Side-chain swaps in a minibinder against a CheW-like protein

The target is a CheW-like domain-containing protein from Desulfuromonas sp., or possibly one domain of it. Its site spans loops, strands and part of a helix, offering hydrophobic side chains alongside exposed backbone.

Target sequence: MTAKVALLNFGGRDYSLPVDGIRHILQEPELFPLAGLCKGLAGVFLFSGEIVPMVSGDILADGETGGCGKNSYTIVYQSDYGSIGLPIEAAVRIVESQDGSFREATAEDESAVVSHFFQYREHNYPVLDIEKLLTLLSI

Starting minibinder, 93 residues: SLEAAYNLFKKFYIALGGTMDDRVVAKLMAREILKIVKMLYRVQVKKNGGPTPDLERKYQDKKMERLRNISEALKDQLGGMTLDEFVDFVNSN

Backbone model:
Amino acid sequence: MTAKVALLNFGGRDYSLPVDGIRHILQEPELFPLAGLCKGLAGVFLFSGEIVPMVSGDILADGETGGCGKNSYTIVYQSDYGSIGLPIEAAVRIVESQDGSFREATAEDESAVVSHFFQYREHNYPVLDIEKLLTLLSI
Amino acid sequence: SLEAAYNLFKKFYIALGGTMDDRVVAKLMAREILKIVKMLYRVQVKKNGGPTPDLERKYQDKKMERLRNISEALKDQLGGMTLDEFVDFVNSN
Repeated sequence: MTAKVALLNFGGRDYSLPVDGIRHILQEPELFPLAGLCKGLAGVFLFSGEIVPMVSGDILADGETGGCGKNSYTIVYQSDYGSIGLPIEAAVRIVESQDGSFREATAEDESAVVSHFFQYREHNYPVLDIEKLLTLLSI
Repeated sequence: SLEAAYNLFKKFYIALGGTMDDRVVAKLMAREILKIVKMLYRVQVKKNGGPTPDLERKYQDKKMERLRNISEALKDQLGGMTLDEFVDFVNSN
């Protein structure tokens, strides 16, 4: 259960993300590409004595060059498998979860990384499922 | 480059606890990179419903590839340590 929800832009799309897994938000961390590490990773960066993989901002692009906006911030997110970096295009907006409501995706709006939506005011934000996002990476 | 990442990692690590031997810093950096390889493996094992010989082989090959790349990039910092010696050193205590 999460008390707060982050509203963010990842890969040019708006998502919601429960704050529980967010360790920190960095501004423009120095990124080091590691050749041959994994498709879908943009490189690695340093955080708190750890080397953290950055997910590519275009990991969900369908073969067209992603509309890569400027990724001014990176969320350091603690997944069940370890920490990852999520590049985001704008400042994160934090809201209270009780000010919106969650629902499961229907067959019509489910996707590879979305199984729930967070309705907040006039907007319906897909919830970014980090575990499903990670299944798009392969060794 | 791996050497640029190493230099930044060394600065960060020293700021947390003092001076360190370059070989020890390279070992700790290698362990951090291998955690990423392990993360990717664990995700694939979960997706597959369990390990397979093919997944295990890919995992071991990727680990060795990473250690080889680090050993080559940081050969000066490692003082001429062979790849086999570096692998043993990374796995030690």

All structures and outcomes here are computed predictions, with no measured affinities behind them.

The binder's first helix lies against target Phe32, Leu34 and Leu46. Its second runs from target Ile51 and Pro53 to Tyr81 and the tail ending at Ile139, and its third reaches the target loop around Ala35. Each round alters the parent sequence, the best design so far, and swaps carry forward only when the variant improves on it.

Round 1 swaps valine 37 to lysine, glutamine 44 to serine and lysine 58 to tyrosine. This variant is predicted to be a weaker binder than the parent sequence. Lys37 gains a hydrogen bond to the backbone of target Gly36, and Tyr58 meets target Ile139. The short Ser44 still bonds to the tail but gives up glutamine's packing against target Ser138 and Ile139, which may outweigh those gains.

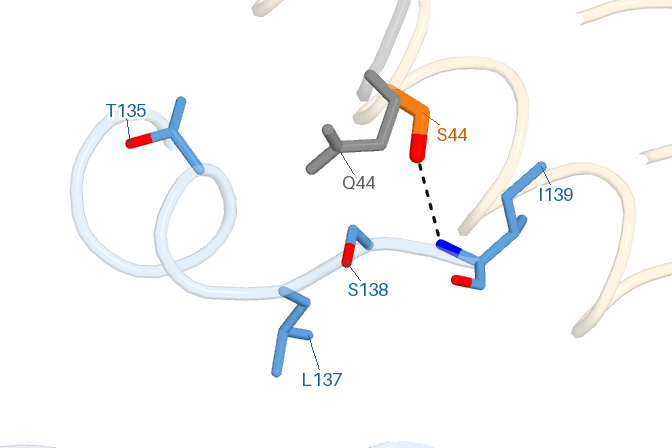
Glutamine 44 to serine near target Leu137, Ser138 and Ile139, with the old side chain gray, the new one orange and target residues blue. In every panel, a dashed line is a polar contact in that particular model; some don't hold up in repeat predictions, and the text doesn't count them.

Round 2 swaps glutamate 32 to glutamine and methionine 39 to phenylalanine, which would seem to leave predicted affinity lower. Gln32 keeps the bond to the backbone of target Ile51. Phe39 trades target Pro53 for Gly82 and Leu134, while binder Val43 loses target Leu134 and Thr135. The rigid ring perhaps crowds a space that flexible methionine shares easily.

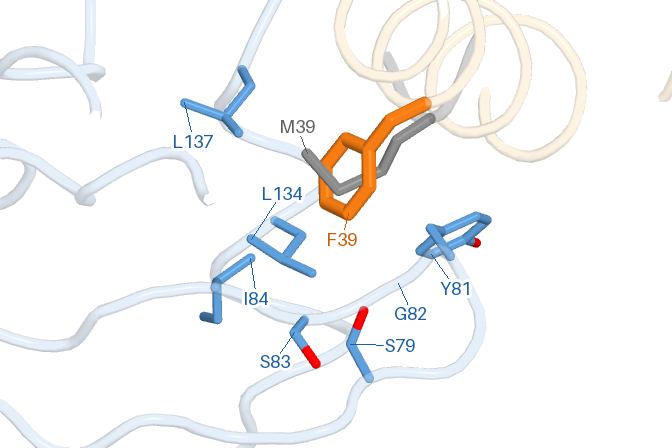
Methionine 39 to phenylalanine near target Tyr81, Ile84 and Leu134.

Round 3 combines leucine 2 to phenylalanine, methionine 39 to phenylalanine and arginine 66 to aspartate. Against the target, this form is predicted to perform far worse than the parent sequence. Phe2 keeps target Leu34, and Phe39 again leaves target Pro53. Asp66 cannot donate arginine's hydrogen bond to the backbone of target Ala35, plausibly adding to the cost.

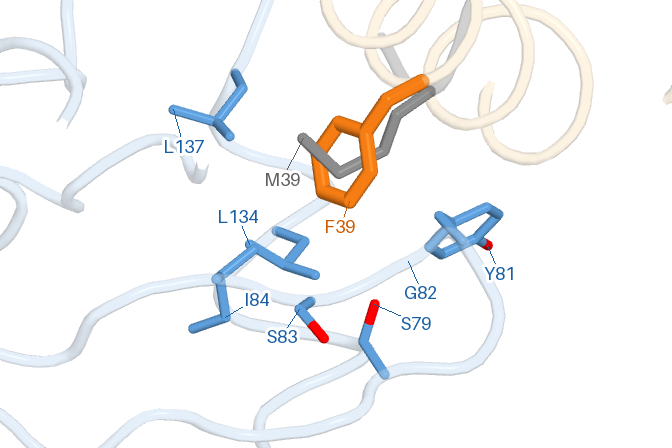
Methionine 39 to phenylalanine beside target Tyr81, Gly82, Ile84 and Leu134.

Round 4 swaps alanine 5 to arginine, isoleucine 36 to lysine and valine 43 to tyrosine. The variant is modelled as a far weaker binder. It cannot be placed reliably, so its contacts are unknown. Ile36 had nestled among target Leu37, Ile51 and Pro53, where burying a charge is probably costly, though the other enlarged side chains could also interfere.

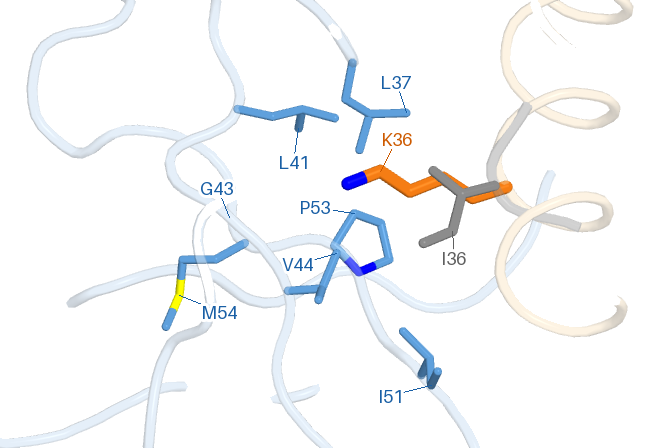
Isoleucine 36 to lysine, laid onto the parent's pose, near target Leu37, Ile51 and Pro53.

Round 5 swaps glutamate 32 to valine and arginine 66 to tyrosine, which appears to leave computed affinity lower. Val32 still touches target Ile51, but its nonpolar side chain cannot keep the hydrogen bond. Tyr66 bonds to the backbone of target Leu37 instead of Ala35. The binder also shifts, rearranging its first-helix contacts, so the cause is hard to locate.

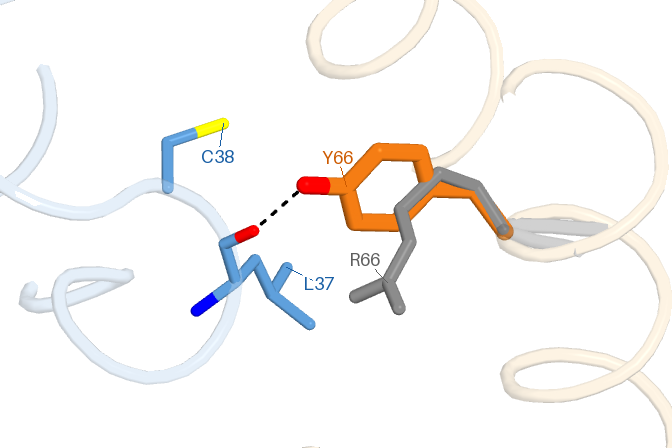
Arginine 66 to tyrosine near target Leu37 and Cys38, with the old binder laid onto the new pose.

Round 6 swaps leucine 8 to methionine and tyrosine 41 to glutamate. This form is expected to perform worse than the parent sequence. Met8 keeps target Phe32 but loses Leu46, and Glu41 gives up a glancing contact with target Ile139. Reduced hydrophobic cover may matter more than a new salt bridge from binder Lys46 to target Glu131.

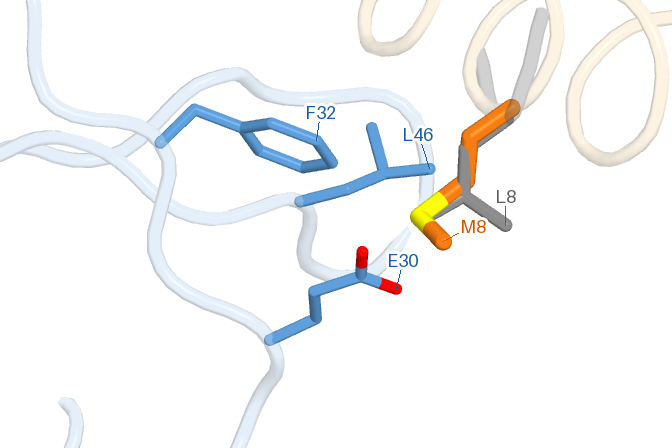
Leucine 8 to methionine near target Glu30, Phe32 and Leu46.

Round 7 swaps glutamate 32 to glutamine and isoleucine 36 to leucine. The variant is essentially no different from the parent sequence in predicted binding. Leu36 keeps target Pro53 while losing Leu37 and Ile51. Gln32 preserves the backbone bond and adds target Glu50, and its apparent harmlessness points to Phe39 as the likelier problem in round 2.

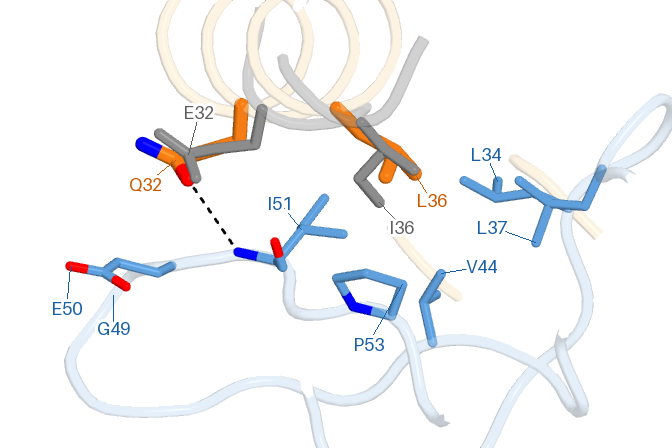
Isoleucine 36 to leucine and glutamate 32 to glutamine near target Leu37, Glu50, Ile51 and Pro53.

Round 8 swaps phenylalanine 12 to methionine, isoleucine 36 to valine and arginine 66 to methionine. It would seem that these leave modelled affinity about where it was. Met12 exchanges target Ser48 for Leu46, and Val36 retains only target Pro53. Met66 replaces a hydrogen bond with packing against target Leu37, so hydrophobic gains may balance the losses.

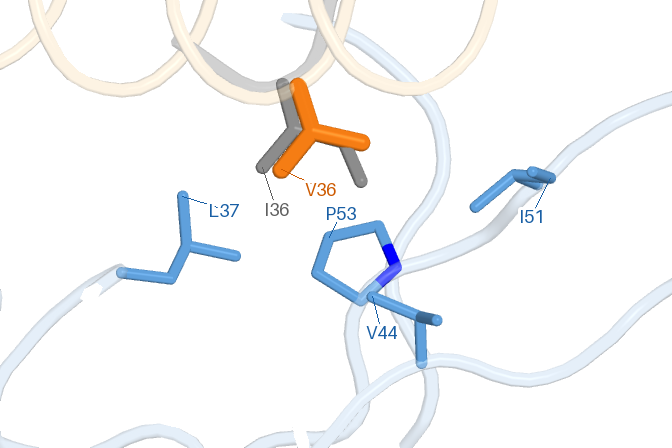
Isoleucine 36 to valine near target Leu37, Val44, Ile51 and Pro53.

Round 9 swaps leucine 40 to asparagine, glutamine 44 to glutamate and lysine 47 to leucine. This form is predicted to perform far worse, and no dependable pose emerges. Leu40 had rested against target Cys38 and Leu137, while Gln44 and Lys47 bonded to the backbone of target Leu137 and Thr135. Removing a hydrophobic anchor and both donors together probably releases the tail.

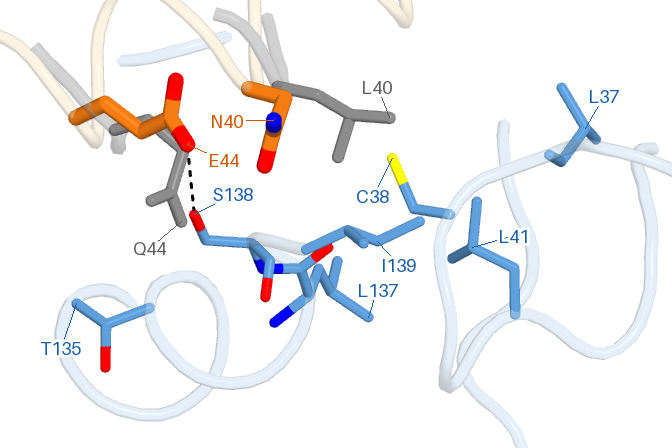
Leucine 40 to asparagine and glutamine 44 to glutamate near target Cys38, Leu137 and Ile139.

Round 10 swaps lysine 11 to glutamate and arginine 66 to glutamine. The variant is predicted to be a stronger binder and becomes the parent sequence. Gln66 keeps the bond to target Ala35 and also lies against target Leu37, combining what arginine and methionine each offered. That is a plausible explanation, although Glu11, which makes no lasting contact here, could contribute through its charge.

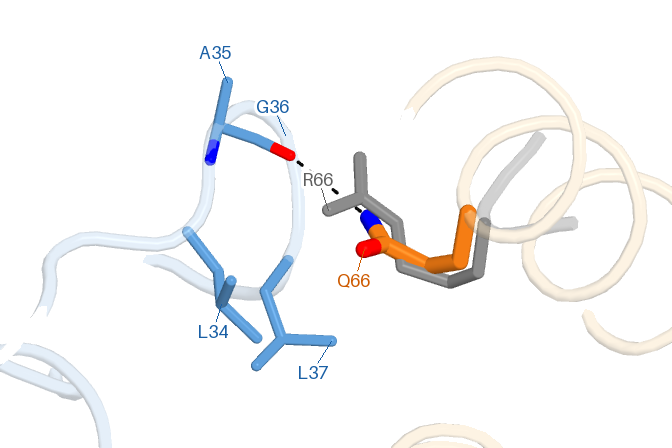
Arginine 66 to glutamine near target Ala35, Gly36 and Leu37.

Round 11 swaps leucine 2 to isoleucine and glutamine 44 to phenylalanine, apparently leaving predicted affinity about level with the new parent sequence. Ile2 only grazes target Leu34. Phe44 loses a hydrogen bond but covers target Leu137, Ser138 and Ile139, suggesting that packing can stand in for the bond here.

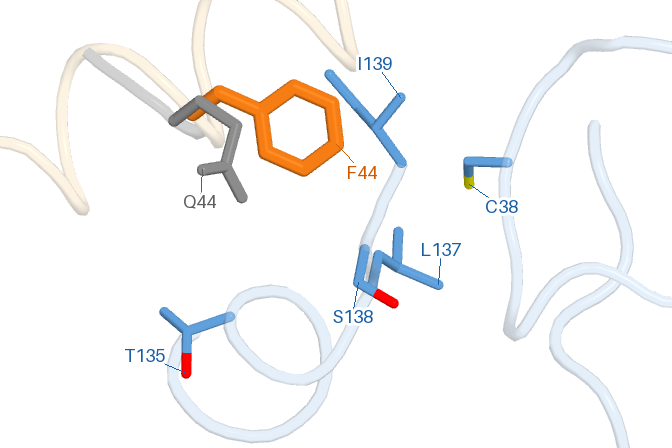
Glutamine 44 to phenylalanine near target Leu137, Ser138 and Ile139.

Round 12 swaps leucine 8 to tryptophan and lysine 47 to histidine. Against the target, this form is computed to perform worse. Trp8 bonds to target Glu30 and spreads onto target Phe45 and Leu46. However, His47 loses the backbone bond to target Thr135, and binder Gln66 loses its bond to target Ala35. The larger ring's contacts may not repay those losses.

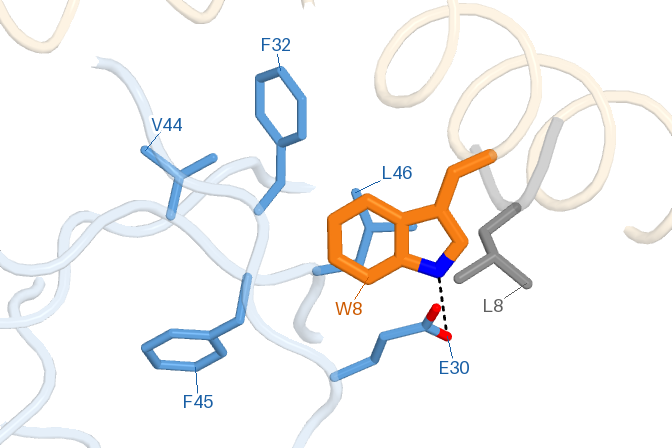
Leucine 8 to tryptophan near target Glu30, Phe32, Phe45 and Leu46.

Round 13 swaps isoleucine 36 to glycine, tyrosine 41 to histidine and lysine 47 to alanine. The variant is expected to be a far weaker binder. All three positions let go of the target. Glycine leaves nothing to fill the space by target Leu37, Ile51 and Pro53 and tends to destabilize helices, making it a leading suspect.

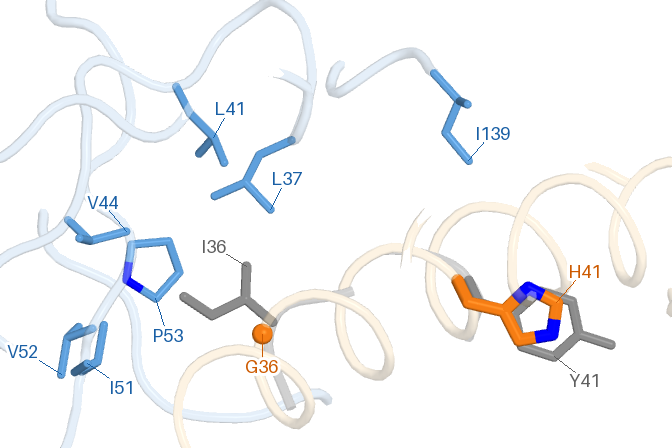
Isoleucine 36 to glycine and tyrosine 41 to histidine near target Leu37, Ile51, Pro53 and Ile139.

Round 14 swaps phenylalanine 9 to histidine, leucine 40 to aspartate and lysine 46 to leucine, which would seem to lower computed affinity. His9 loses target Ile51, while Leu46 stays on target Tyr81. Asp40 retains target Cys38 but loses Leu37, Leu137 and Ile139, consistent with a carboxylate being poorly suited to these oily neighbours.

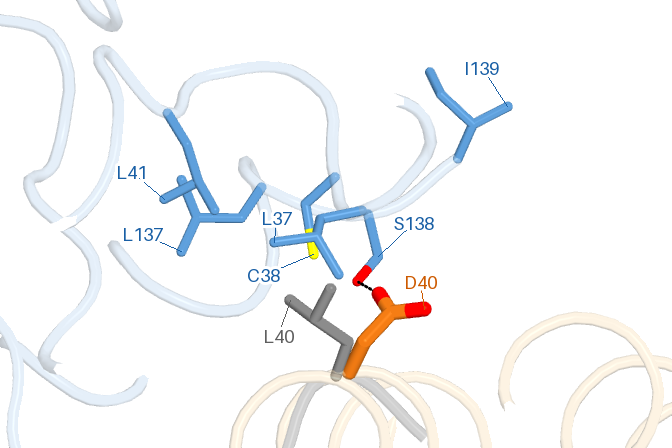
Leucine 40 to aspartate near target Leu37, Cys38, Leu137 and Ile139.

Round 15 swaps arginine 23 to alanine, valine 24 to isoleucine and lysine 75 to proline. This form is predicted to perform on a par with the parent sequence. None of these positions engages the target steadily before or after, which probably explains the result.

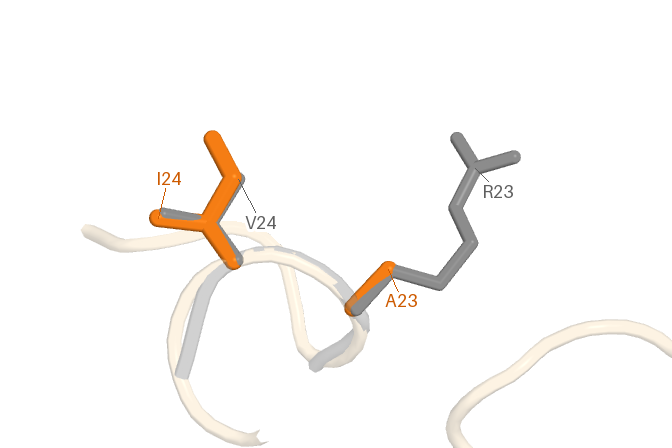
Arginine 23 to alanine and valine 24 to isoleucine, with no target residue close enough to draw.

Round 16 swaps leucine 40 to lysine and lysine 46 to valine. The variant is modelled as a far weaker binder, with no trustworthy placement. Lys40 would bring a charge into the hydrophobic patch between target Leu37 and Leu137, a likely liability. Val46, replacing a residue that leaned on target Tyr81, is a poorer helix former and may contribute.

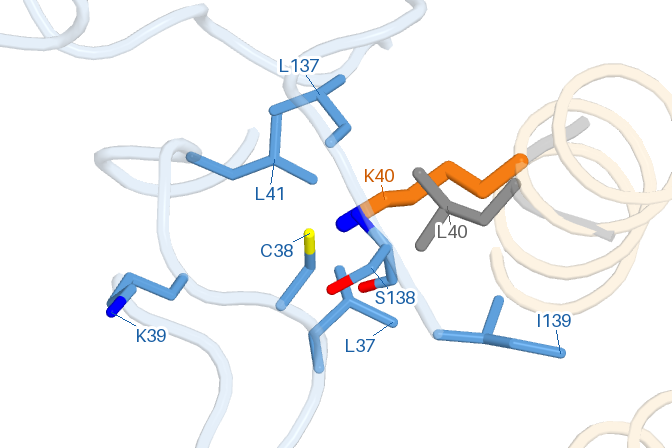
Leucine 40 to lysine, laid onto the parent's pose, near target Leu37, Cys38 and Leu137.

Round 17 swaps asparagine 7 to arginine, tyrosine 13 to lysine and lysine 46 to histidine. These appear to leave predicted affinity higher, and all three join the parent sequence. Where Asn7 had no lasting partner, Arg7 forms a salt bridge with target Glu30 and lies against target Phe32. His46 keeps target Tyr81, and position 13 remains unengaged. The first helix resettles, with binder Ser1 and Ala4 meeting target Pro33. Arg7 is the likeliest contributor, though it is not tested alone.

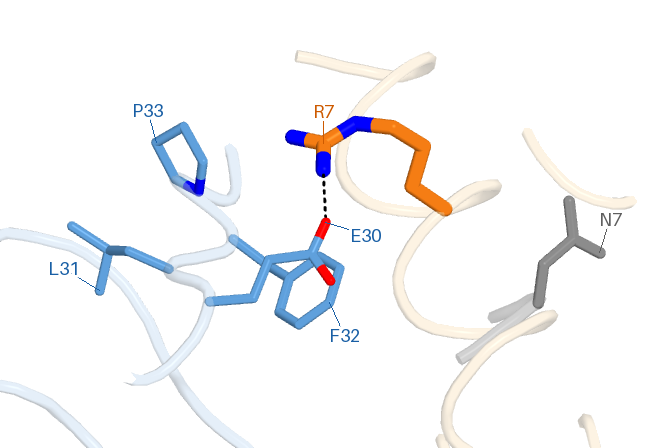
Asparagine 7 to arginine near target Glu30, Phe32 and Pro33, with the old binder laid onto the new pose.

Round 18 swaps serine 1 to leucine and leucine 8 to valine. This form is expected to perform about as well as the new parent sequence. Leu1 loses the backbone bond to target Pro33. Val8 keeps target Phe32 and Leu34 but no longer reaches Val44, Leu46 or Ile51. The contacts do not explain why these losses cost so little.

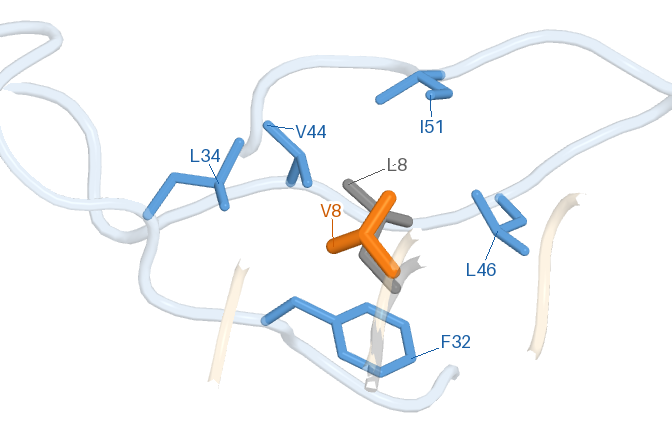
Leucine 8 to valine near target Phe32, Leu34, Val44, Leu46 and Ile51.

Round 19 swaps leucine 8 to asparagine, isoleucine 36 to leucine and valine 43 to alanine. The variant is predicted to be a far weaker binder. Ala43 keeps valine's partners, and Leu36, which loses target Ile51, was tolerated earlier. Suspicion therefore falls on polar Asn8, which trades its hydrophobic packing for a bond to the backbone of target Pro33, while binder Arg7 loses target Glu30 and Phe32.

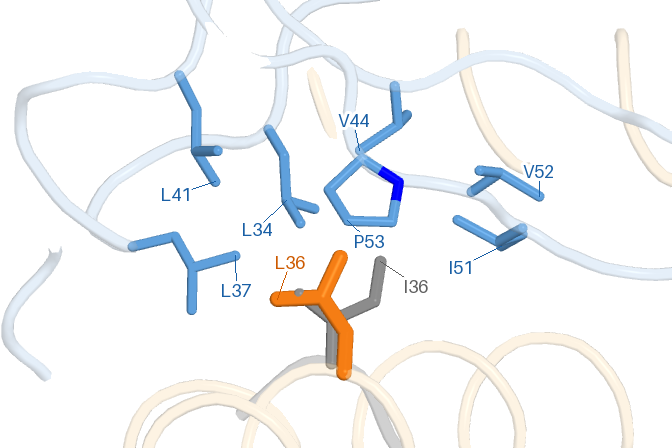
Isoleucine 36 to leucine near target Leu37, Ile51 and Pro53.

The best design comes from round 17 and is predicted to bind far better than the start. It carries Arg7, Glu11, Lys13, His46 and Gln66.

Final sequence: SLEAAYRLFKEFKIALGGTMDDRVVAKLMAREILKIVKMLYRVQVHKNGGPTPDLERKYQDKKMEQLRNISEALKDQLGGMTLDEFVDFVNSN

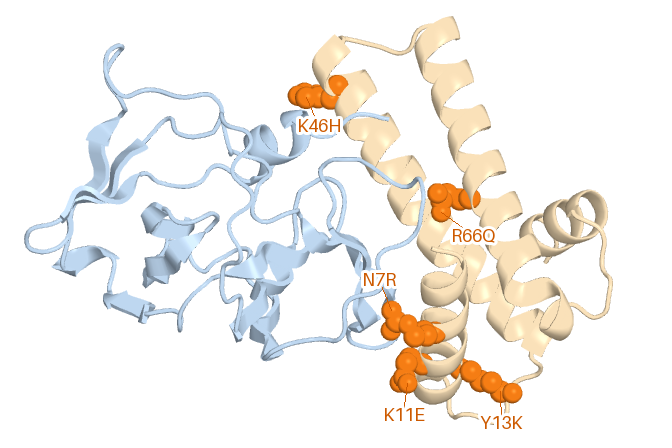
The final complex, with the target pale blue, the binder pale orange and side chains that differ from the start as orange spheres.

The predictions favor a hydrophobic centre on the binder's second helix: Ile36 or a similar aliphatic residue against target Pro53, flexible Met39 and compact Val43 beside target Tyr81, and Leu40 between target Cys38 and the tail. On the first helix, they favor leucine or valine at position 8 against target Phe32, with Arg7 reaching target Glu30.

Around that centre, they favor hydrogen bonds to the target backbone, from glutamate or glutamine at binder position 32, lysine at 47 and glutamine at 66. Position 44 seems to need enough bulk to cover the tail, as glutamine and phenylalanine do. Because swaps come in groups, the cautions are inferences: avoid charge or glycine at 36, polar or charged residues at 40, phenylalanine at 39, asparagine at 8 and aspartate at 66.